# Designing a nanobody against a Leptomonas DUF306 protein

The target is a DUF306 domain-containing protein from Leptomonas, and the sequence used here may represent a single domain of it.

Target sequence: MKMSILFDKYNVEEFDSAPFTEHATVVFTKGEIGMMGLHAKVANVMSGDLHDQNHVLKGLVISTMMYGTETQMELERALSHGCDSGMAYKLRGGKVTLTTDSHTIVLTPQ

Starting nanobody (VHH): QVQLQESGGGLVQPGGSLRLSCAASGTIDPLEESGWYRQAPGKERELVASIYDPDDTDYAESVEGRFTISRDNVKNTLYLQMNSLKPEDTAMYYCRDFENLSWGQGTQVTVSS

Folding the sequences together gives this model.
């Protein structure tokens, strides 16, 4: 399984095994060779480039500076930290599960 | 821009076989990283099989051992050989080029006695 299978537009369906009730999106796009572009919209717009090492996504992400709900800010912190420290990914039933050292995020195709 | 066209679907009895084809045009090296998805009525679209290299393929647990994905790089065609078909395999089947976010129109597979 390679990173290109993740290229799509997603809604955030779950965060830490609970339904995520705010509207949040994650888009993965083809980048330069070996890289994948990330564009996420929660309260802020978050953008970055990720690489894949043994099914773990890692890279730098930048974000706008907007206030959101506590739930939105928690997801944003989880995504930012996950990109920095590494996010394992799995694809099952069309859904992408991202697993960080402290969080789980479930994405469903739009 | 990649254009994808599926074919080979149809009506078949349980235990039968079908071979789906997906012909690609419109870009250099289409379908290099690609797969087959299916969607049954009232269900979410699901990945069935994916191919990245001739020796790098993945299958959904529900089809492993029965379905085989392959690619012909000369014809730019992706295949899905489906054996030992079950009623649960009834769905619209789509091919996808992962890098181009391109989908075909789908081909219907119906497994019924």
């Amino acid at each position: 399984m390679k990173m290109s299978i993740l290229f799509d537009k997603y809604n955030v369906e779950e965060f830490d095994s609970a339904p995520f009730t705010e509207h949040a999106t994650v888009v993965f796009t083809k980048g330069e060779i070996g890289m994948m572009g990330l564009h996420a919209k929660v309260a802020n717009v978050m953008s970055g480039d990720l690489h894949d090492q043994n099914h773990v996504l890692k890279g730098l992400v930048i974000s706008t500076m907007m206030y959101g709900t506590e739930t939105q800010m928690e997801l944003e912190r989880a995504l930012s930290h996950g990109c920095d420290s590494g996010m394992a990914y799995k694809l099952r039933g069309g859904k992408v599960t991202l697993t960080t050292d402290s969080h789980t995020i479930v994405l469903t195709p739009q | 821009q990649v254009q994808l066209q599926e074919s080979g679907g149809g009506l078949v009895q349980p235990g039968g076989s079908l071979r789906l084809s997906c012909a690609a045009s419109g870009t250099i090296d289409p379908l290099e990283e690609s797969g087959w998805y299916r969607q049954a009525p009232g269900k979410e679209r699901e990945l069935v099989a994916s191919i990245y290299d001739p020796d790098d393929t993945d299958y959904a647990e529900s089809v492993e051992g029965r379905f085989t994905i392959s690619r012909d790089n000369v014809k730019n065609t992706l295949y899905l050989q489906m054996n030992s078909l079950k009623p649960e395999d009834t769905a619209m089947y789509y091919c996808r080029d992962f890098e181009n976010l391109s989908w075909g129109q789908g081909t219907q597979v119906t497994v019924s006695s």

Numbering is sequential along each chain and follows no antibody scheme. The site on the target comprises helical S4 and I5, loop residues M1, K2, F7, G93 and G94, and strand residues D8, F28, T29, K30, L91 and K95.

All structures are computer models, and effects on binding are predicted from them rather than measured. Each variant is built on and compared with the working design, the best sequence so far.

## 1. Y52H/L101S

What happens when the binder's Y52 in CDR2 becomes histidine and L101 in CDR3 becomes serine?

The pair is predicted to be deleterious, so the starting design stays. Y52 originally lies against target M1, K2 and I5, and L101 against target F7. Smaller, more polar side chains probably cover this largely nonpolar surface less well, but the variant cannot be placed reliably on the target, and neither replacement can be blamed alone.

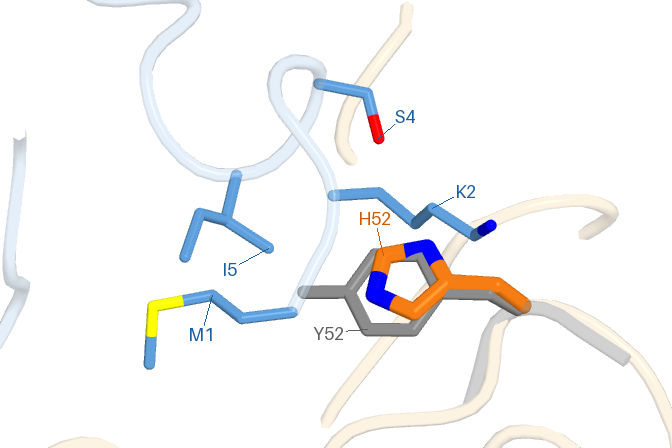
Y52H is shown near target M1, K2, S4 and I5, with the old side chain gray, the new one orange and target residues blue. Here and below, any dashes link polar atoms that lie close in one sampled model; the text counts only contacts that most of the models share.

## 2. R96N/F98G

How does the binder fare with asparagine and glycine at these CDR3 positions?

This variant is predicted to be strongly deleterious and is dropped. In the working design, R96 hydrogen-bonds to the backbone of target I5 and F7, while F98 rests on target S4 and I5. The new contacts are uncertain, but asparagine may lack the reach of arginine, and glycine has no side chain to cover the helix.

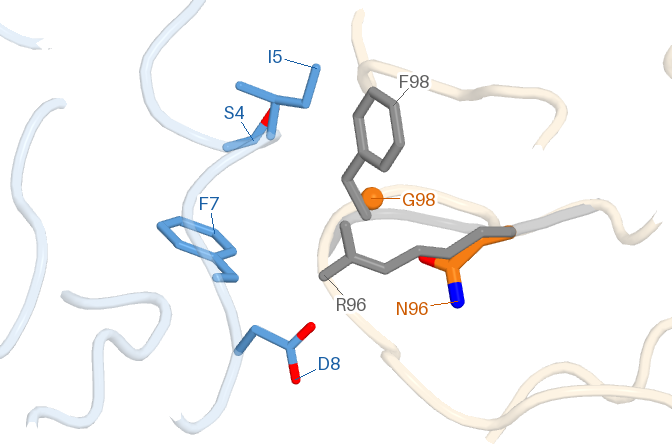
R96N/F98G is overlaid on the earlier design's pose beside target S4, I5, F7 and D8.

## 3. R96N/F98Y

What if R96N comes with tyrosine at binder position 98?

The prediction is again strongly deleterious, and the starting design remains. No dependable arrangement emerges, although tyrosine preserves the ring that met target S4 and I5. The cause could be the loss of arginine's hydrogen bonds, the added hydroxyl, or both.

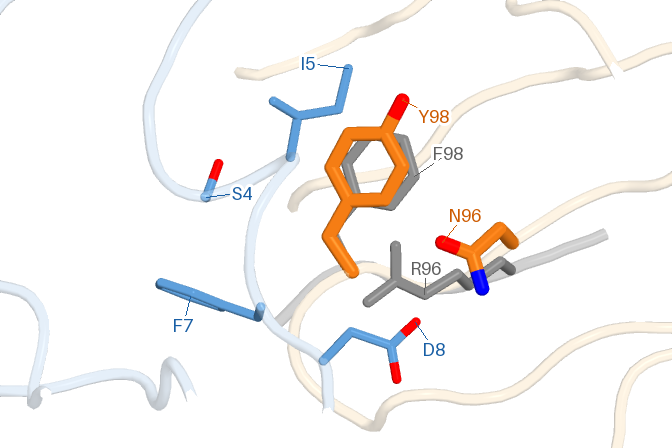
R96N/F98Y appears with target S4, I5, F7 and D8.

## 4. E33D/L101M

What follows from shortening the binder's E33 in CDR1 to aspartate and exchanging L101 for methionine?

Together they are predicted to be beneficial, and both enter the working design. D33 still touches and hydrogen-bonds to target S4, but the salt bridges from binder E33 and D53 to target K2 disappear. M101 keeps leucine's contact with target F7 and also reaches D8. Its longer, flexible chain may fit this surface better, though the effects of the two replacements cannot be separated.

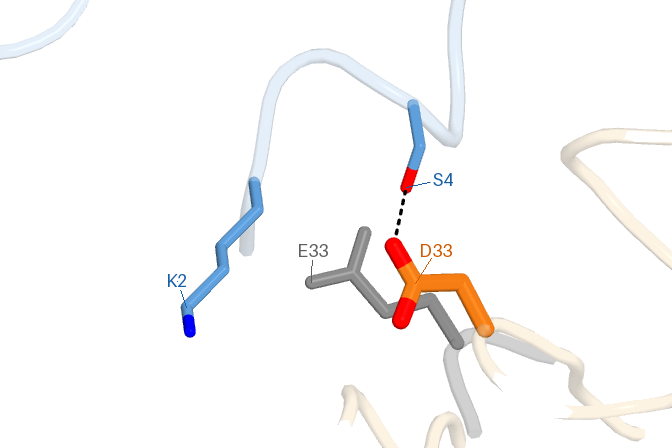
E33D is drawn beside target K2 and S4.

## 5. D53G/F98I

What is the effect of glycine at binder position 53 in CDR2, with isoleucine at 98?

The combination is predicted to be strongly deleterious and is set aside. D53 only grazes target K2, whereas F98 sits against target S4 and I5. Branched isoleucine may be a poor substitute for a flat ring, and glycine may loosen CDR2, but the modelled complex is too uncertain to tell.

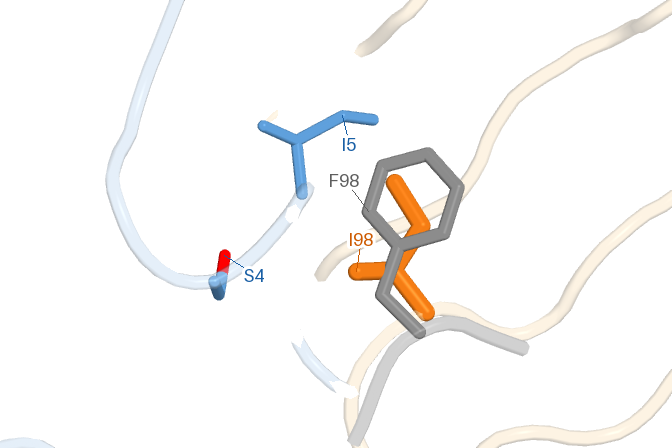
F98I is shown with target S4 and I5.

## 6. Y52E/F98Y

How does the binder respond to glutamate at 52 and tyrosine at 98?

A strongly deleterious effect is predicted, leaving the working design unchanged. Y52 had been lying against target M1 and K2, and F98 against S4 and I5. Glutamate could in principle pair with the lysine, but it gives up an aromatic surface, and no trustworthy model supports such a pairing.

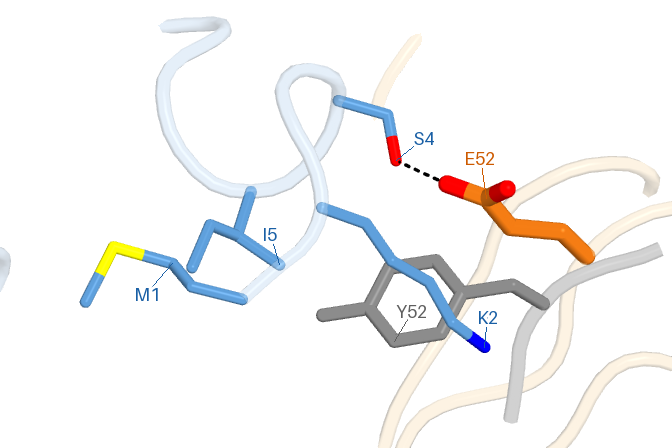
Y52E appears near target M1, K2, S4 and I5.

## 7. Y52V/F98W

What if binder position 52 shrinks to valine while 98 grows to tryptophan?

This too is predicted to be strongly deleterious and is discarded. The variant's placement is unresolved. Valine may be too short to cover target M1 and K2 as tyrosine does, while tryptophan may sit differently over target S4 and I5.

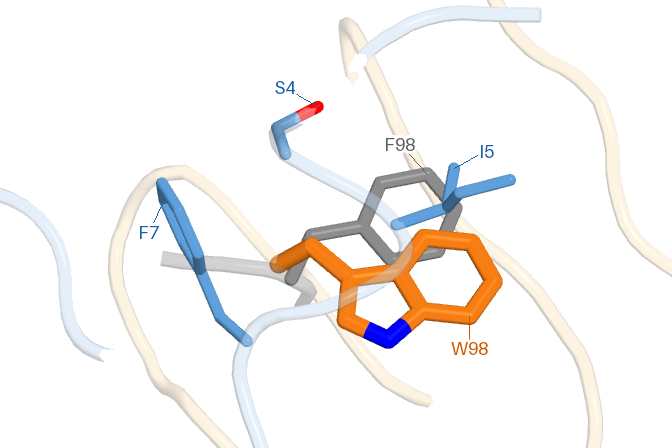
F98W is drawn with target S4, I5 and F7.

## 8. Y52E/F98L

What comes of pairing Y52E with leucine at binder position 98?

The pair is predicted to be strongly deleterious, so neither is kept. It removes the rings that met target M1 and K2 and the target helix. Leucine is hydrophobic but lacks a flat face, which may matter, although there are no reliable new contacts to compare.

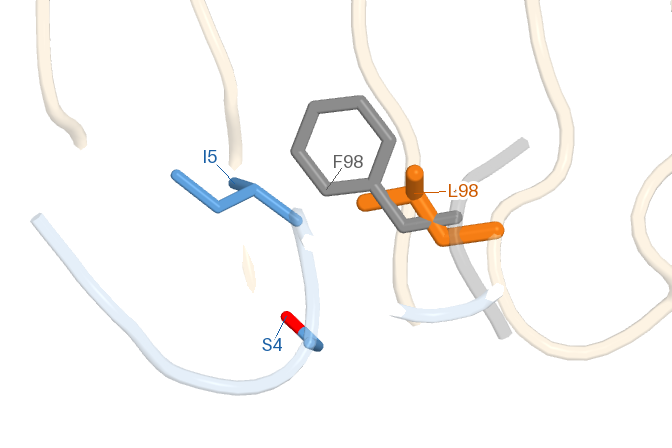
F98L is shown beside target S4 and I5.

## 9. F98P

What does proline alone do at binder position 98?

By itself, it is predicted to be strongly deleterious, and F98 stays. The ring covering target S4 and I5 is gone, and the binder finds no well-defined position. Proline also restricts the backbone, so a distorted CDR3 could contribute.

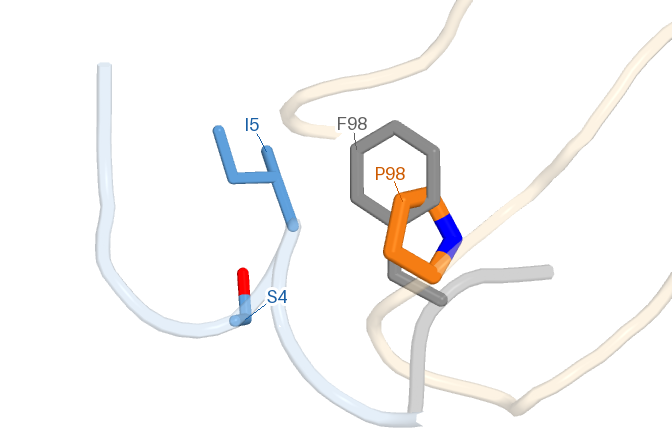
F98P appears with target S4 and I5.

## 10. Y52E/F98V

How does Y52E fare alongside valine at binder position 98?

The predicted effect is strongly deleterious, and the variant is dropped. How it would meet the target is unclear. Valine probably covers less of target S4 and I5 than phenylalanine, while glutamate puts a charge where tyrosine met target M1 and K2.

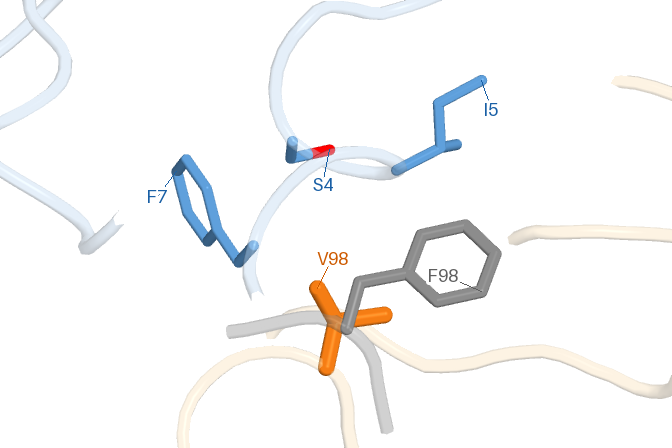
F98V is drawn near target S4, I5 and F7.

## 11. F98I

What happens when the binder receives F98I without D53G?

The lone replacement is predicted to be strongly deleterious and is not retained, so F98I could be enough to explain variant 5. Again the complex is poorly defined. Since isoleucine is also nonpolar, the surface at target S4 and I5 seems to need a particular shape as well as hydrophobicity.

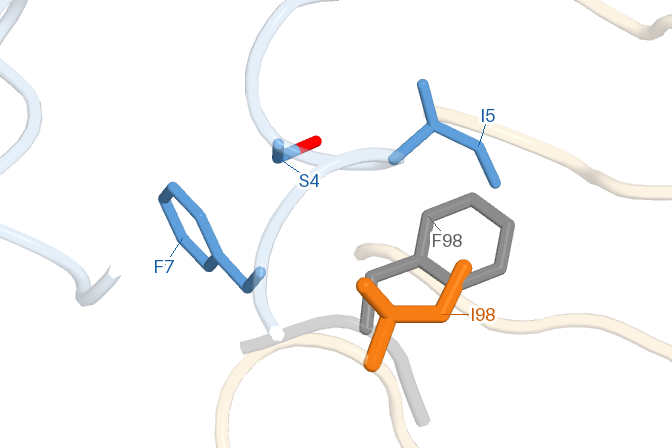
F98I is shown near target S4, I5 and F7.

## 12. E99D

What is the result of shortening the binder's E99 in CDR3 by one methylene group?

E99D is predicted to be beneficial and joins the working design. Glutamate touches target F7 and K30 and forms a salt bridge with the latter. Aspartate keeps the K30 contact and bridge but leaves F7. No added contact explains the gain; perhaps a shorter chain gives up less freedom in pairing with the lysine.

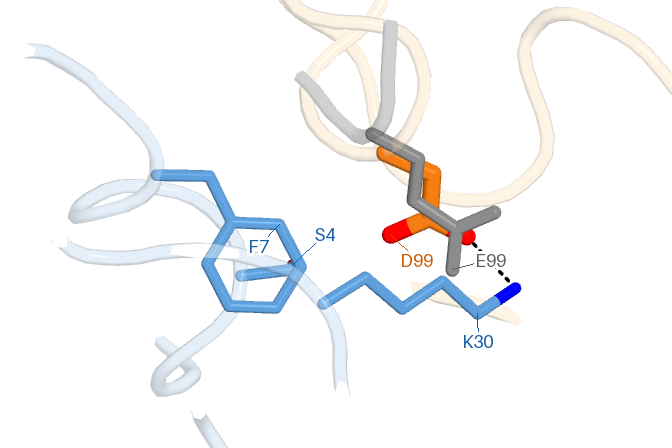
E99D appears beside target S4, F7 and K30.

## 13. S34L/P54D

What do leucine at 34 in CDR1 and aspartate at 54 in CDR2 do to the binder?

They are predicted to be beneficial, and both are carried forward. Neither original residue touches the target consistently, nor does L34, but D54 forms a salt bridge with target K2. Binder E32 also gains one with target K30, while D53 loses a backbone hydrogen bond to target K2 and R96 loses its bond to the backbone of target I5. Charge pairing plausibly outweighs these losses, though L34 could help indirectly.

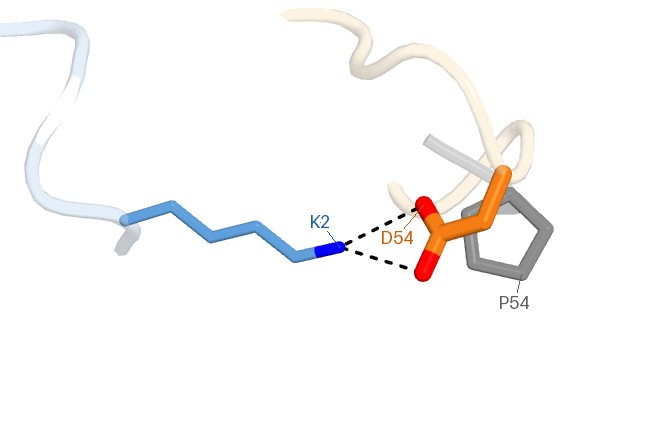
P54D is drawn with target K2.

## 14. F98Y

What happens when the only change is a hydroxyl on the binder's F98 ring?

The replacement is predicted to be strongly deleterious and is rejected. Tyrosine still rests on target S4 and I5, but other contacts shift. Binder framework residue L47 leaves target I5, and target K2 loses its backbone hydrogen bond with binder Y52 and its salt bridge with D54. New links, from binder D33 to the backbone of target M1 and from binder D56 to target K2, apparently do not compensate. Accommodating the hydroxyl may displace the binder.

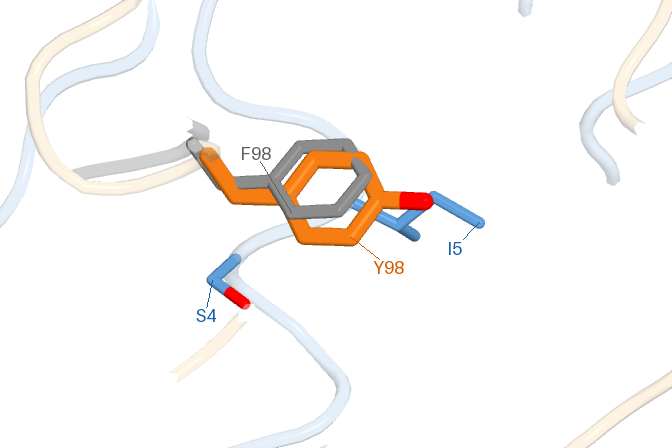
F98Y is shown against target S4 and I5.

## 15. D56F/F98W

How does the binder fare with phenylalanine at 56 in CDR2 and tryptophan at 98?

This pair is predicted to be deleterious, so the working design stands. Position 56 trades a glancing contact with target K2 for one with M1. W98 keeps target S4 and I5, reaches F7 and hydrogen-bonds to the I5 backbone, yet binder L47 loses contact with I5. The larger ring may gain contacts at a neighbor's expense, although removing an acid near target K2 could also matter.

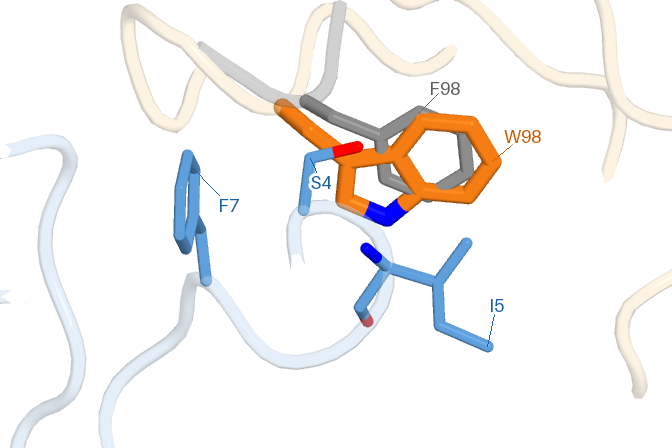
F98W appears beside target S4, I5 and F7.

## 16. Y52I/D56P

What follows from placing isoleucine and proline in the binder's CDR2?

The outcome is predicted to be strongly deleterious, and neither is adopted. Y52 spans target M1, K2 and I5 and hydrogen-bonds to the K2 backbone, whereas I52 meets only M1. P56 loses aspartate's faint contact with target K2. Binder D54 also loses its salt bridge to K2, and binder D58 its hydrogen bond to the M1 backbone. The missing ring, a loop reshaped by proline, or both could be responsible.

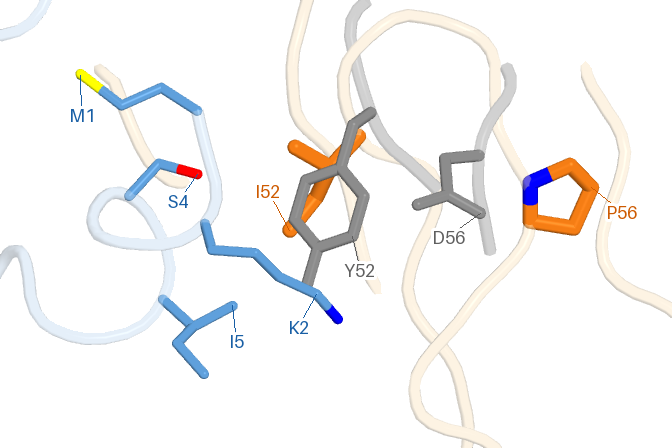
Y52I/D56P is drawn with target M1, K2, S4 and I5.

## 17. D58S/R96K

What if the binder's D58 in CDR2 becomes serine and R96 becomes lysine?

A deleterious effect is predicted, and the working design is retained. Like arginine, K96 hydrogen-bonds to the backbone of target F7 and forms a salt bridge with target D8. S58, however, only brushes target M1, where aspartate lay against it and bonded to its backbone. The contacts point toward D58S as the cost, without showing that lysine is harmless.

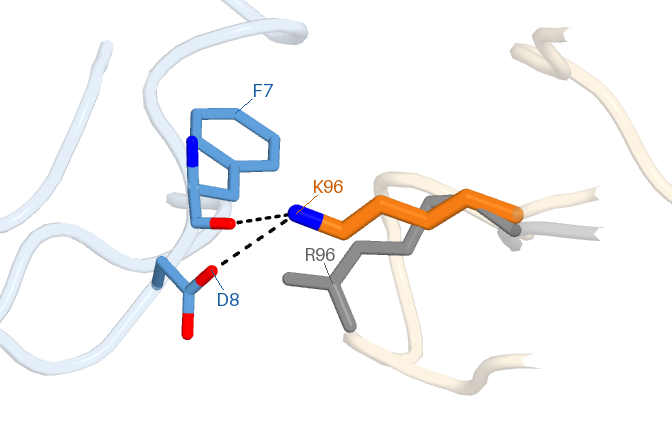
R96K is shown with target F7 and D8.

## The final design

The best design overall is variant 13, which carries E33D/S34L/P54D/E99D/L101M. Relative to the start, this set is predicted to be strongly beneficial, and its interface is modelled with confidence.

Final sequence: QVQLQESGGGLVQPGGSLRLSCAASGTIDPLEDLGWYRQAPGKERELVASIYDDDDTDYAESVEGRFTISRDNVKNTLYLQMNSLKPEDTAMYYCRDFDNMSWGQGTQVTVSS

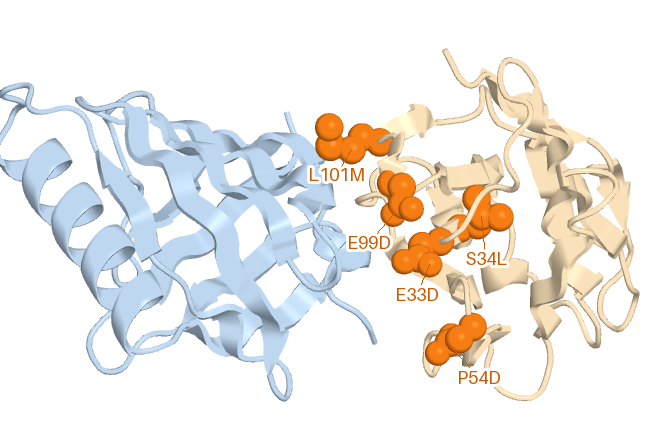
The whole final complex shows the target in pale blue and the binder in pale orange, with side chains that differ from the start as orange spheres.

## What this target wants from a binder

The predictions most clearly favor phenylalanine at binder position 98, over target S4 and I5. They also favor tyrosine at 52, across target M1, K2 and I5, though it is never replaced alone. Nonpolar side chains extend this surface in the model, with binder M101 against target F7, D8 and T29, and binder L47 against target I5 and L91.

Around these, the predictions favor complementary charges: binder D54 for target K2, binder E32 and D99 for target K30, and binder R96 for target D8. Of the retained replacements, only E99D has a predicted benefit shown in isolation. Binder D33 and D58 supply hydrogen bonds to target S4 and the M1 backbone, respectively. In the unvaried binder framework, E44 pairs with target K95 and R45 bonds backbone to backbone with target G94.

The predictions argue against proline, isoleucine or even tyrosine at 98, and against combinations that remove Y52, shorten R96 to asparagine or give up the D58 hydrogen bond. They favor judging each replacement across the whole interface, because new local contacts can come with losses elsewhere.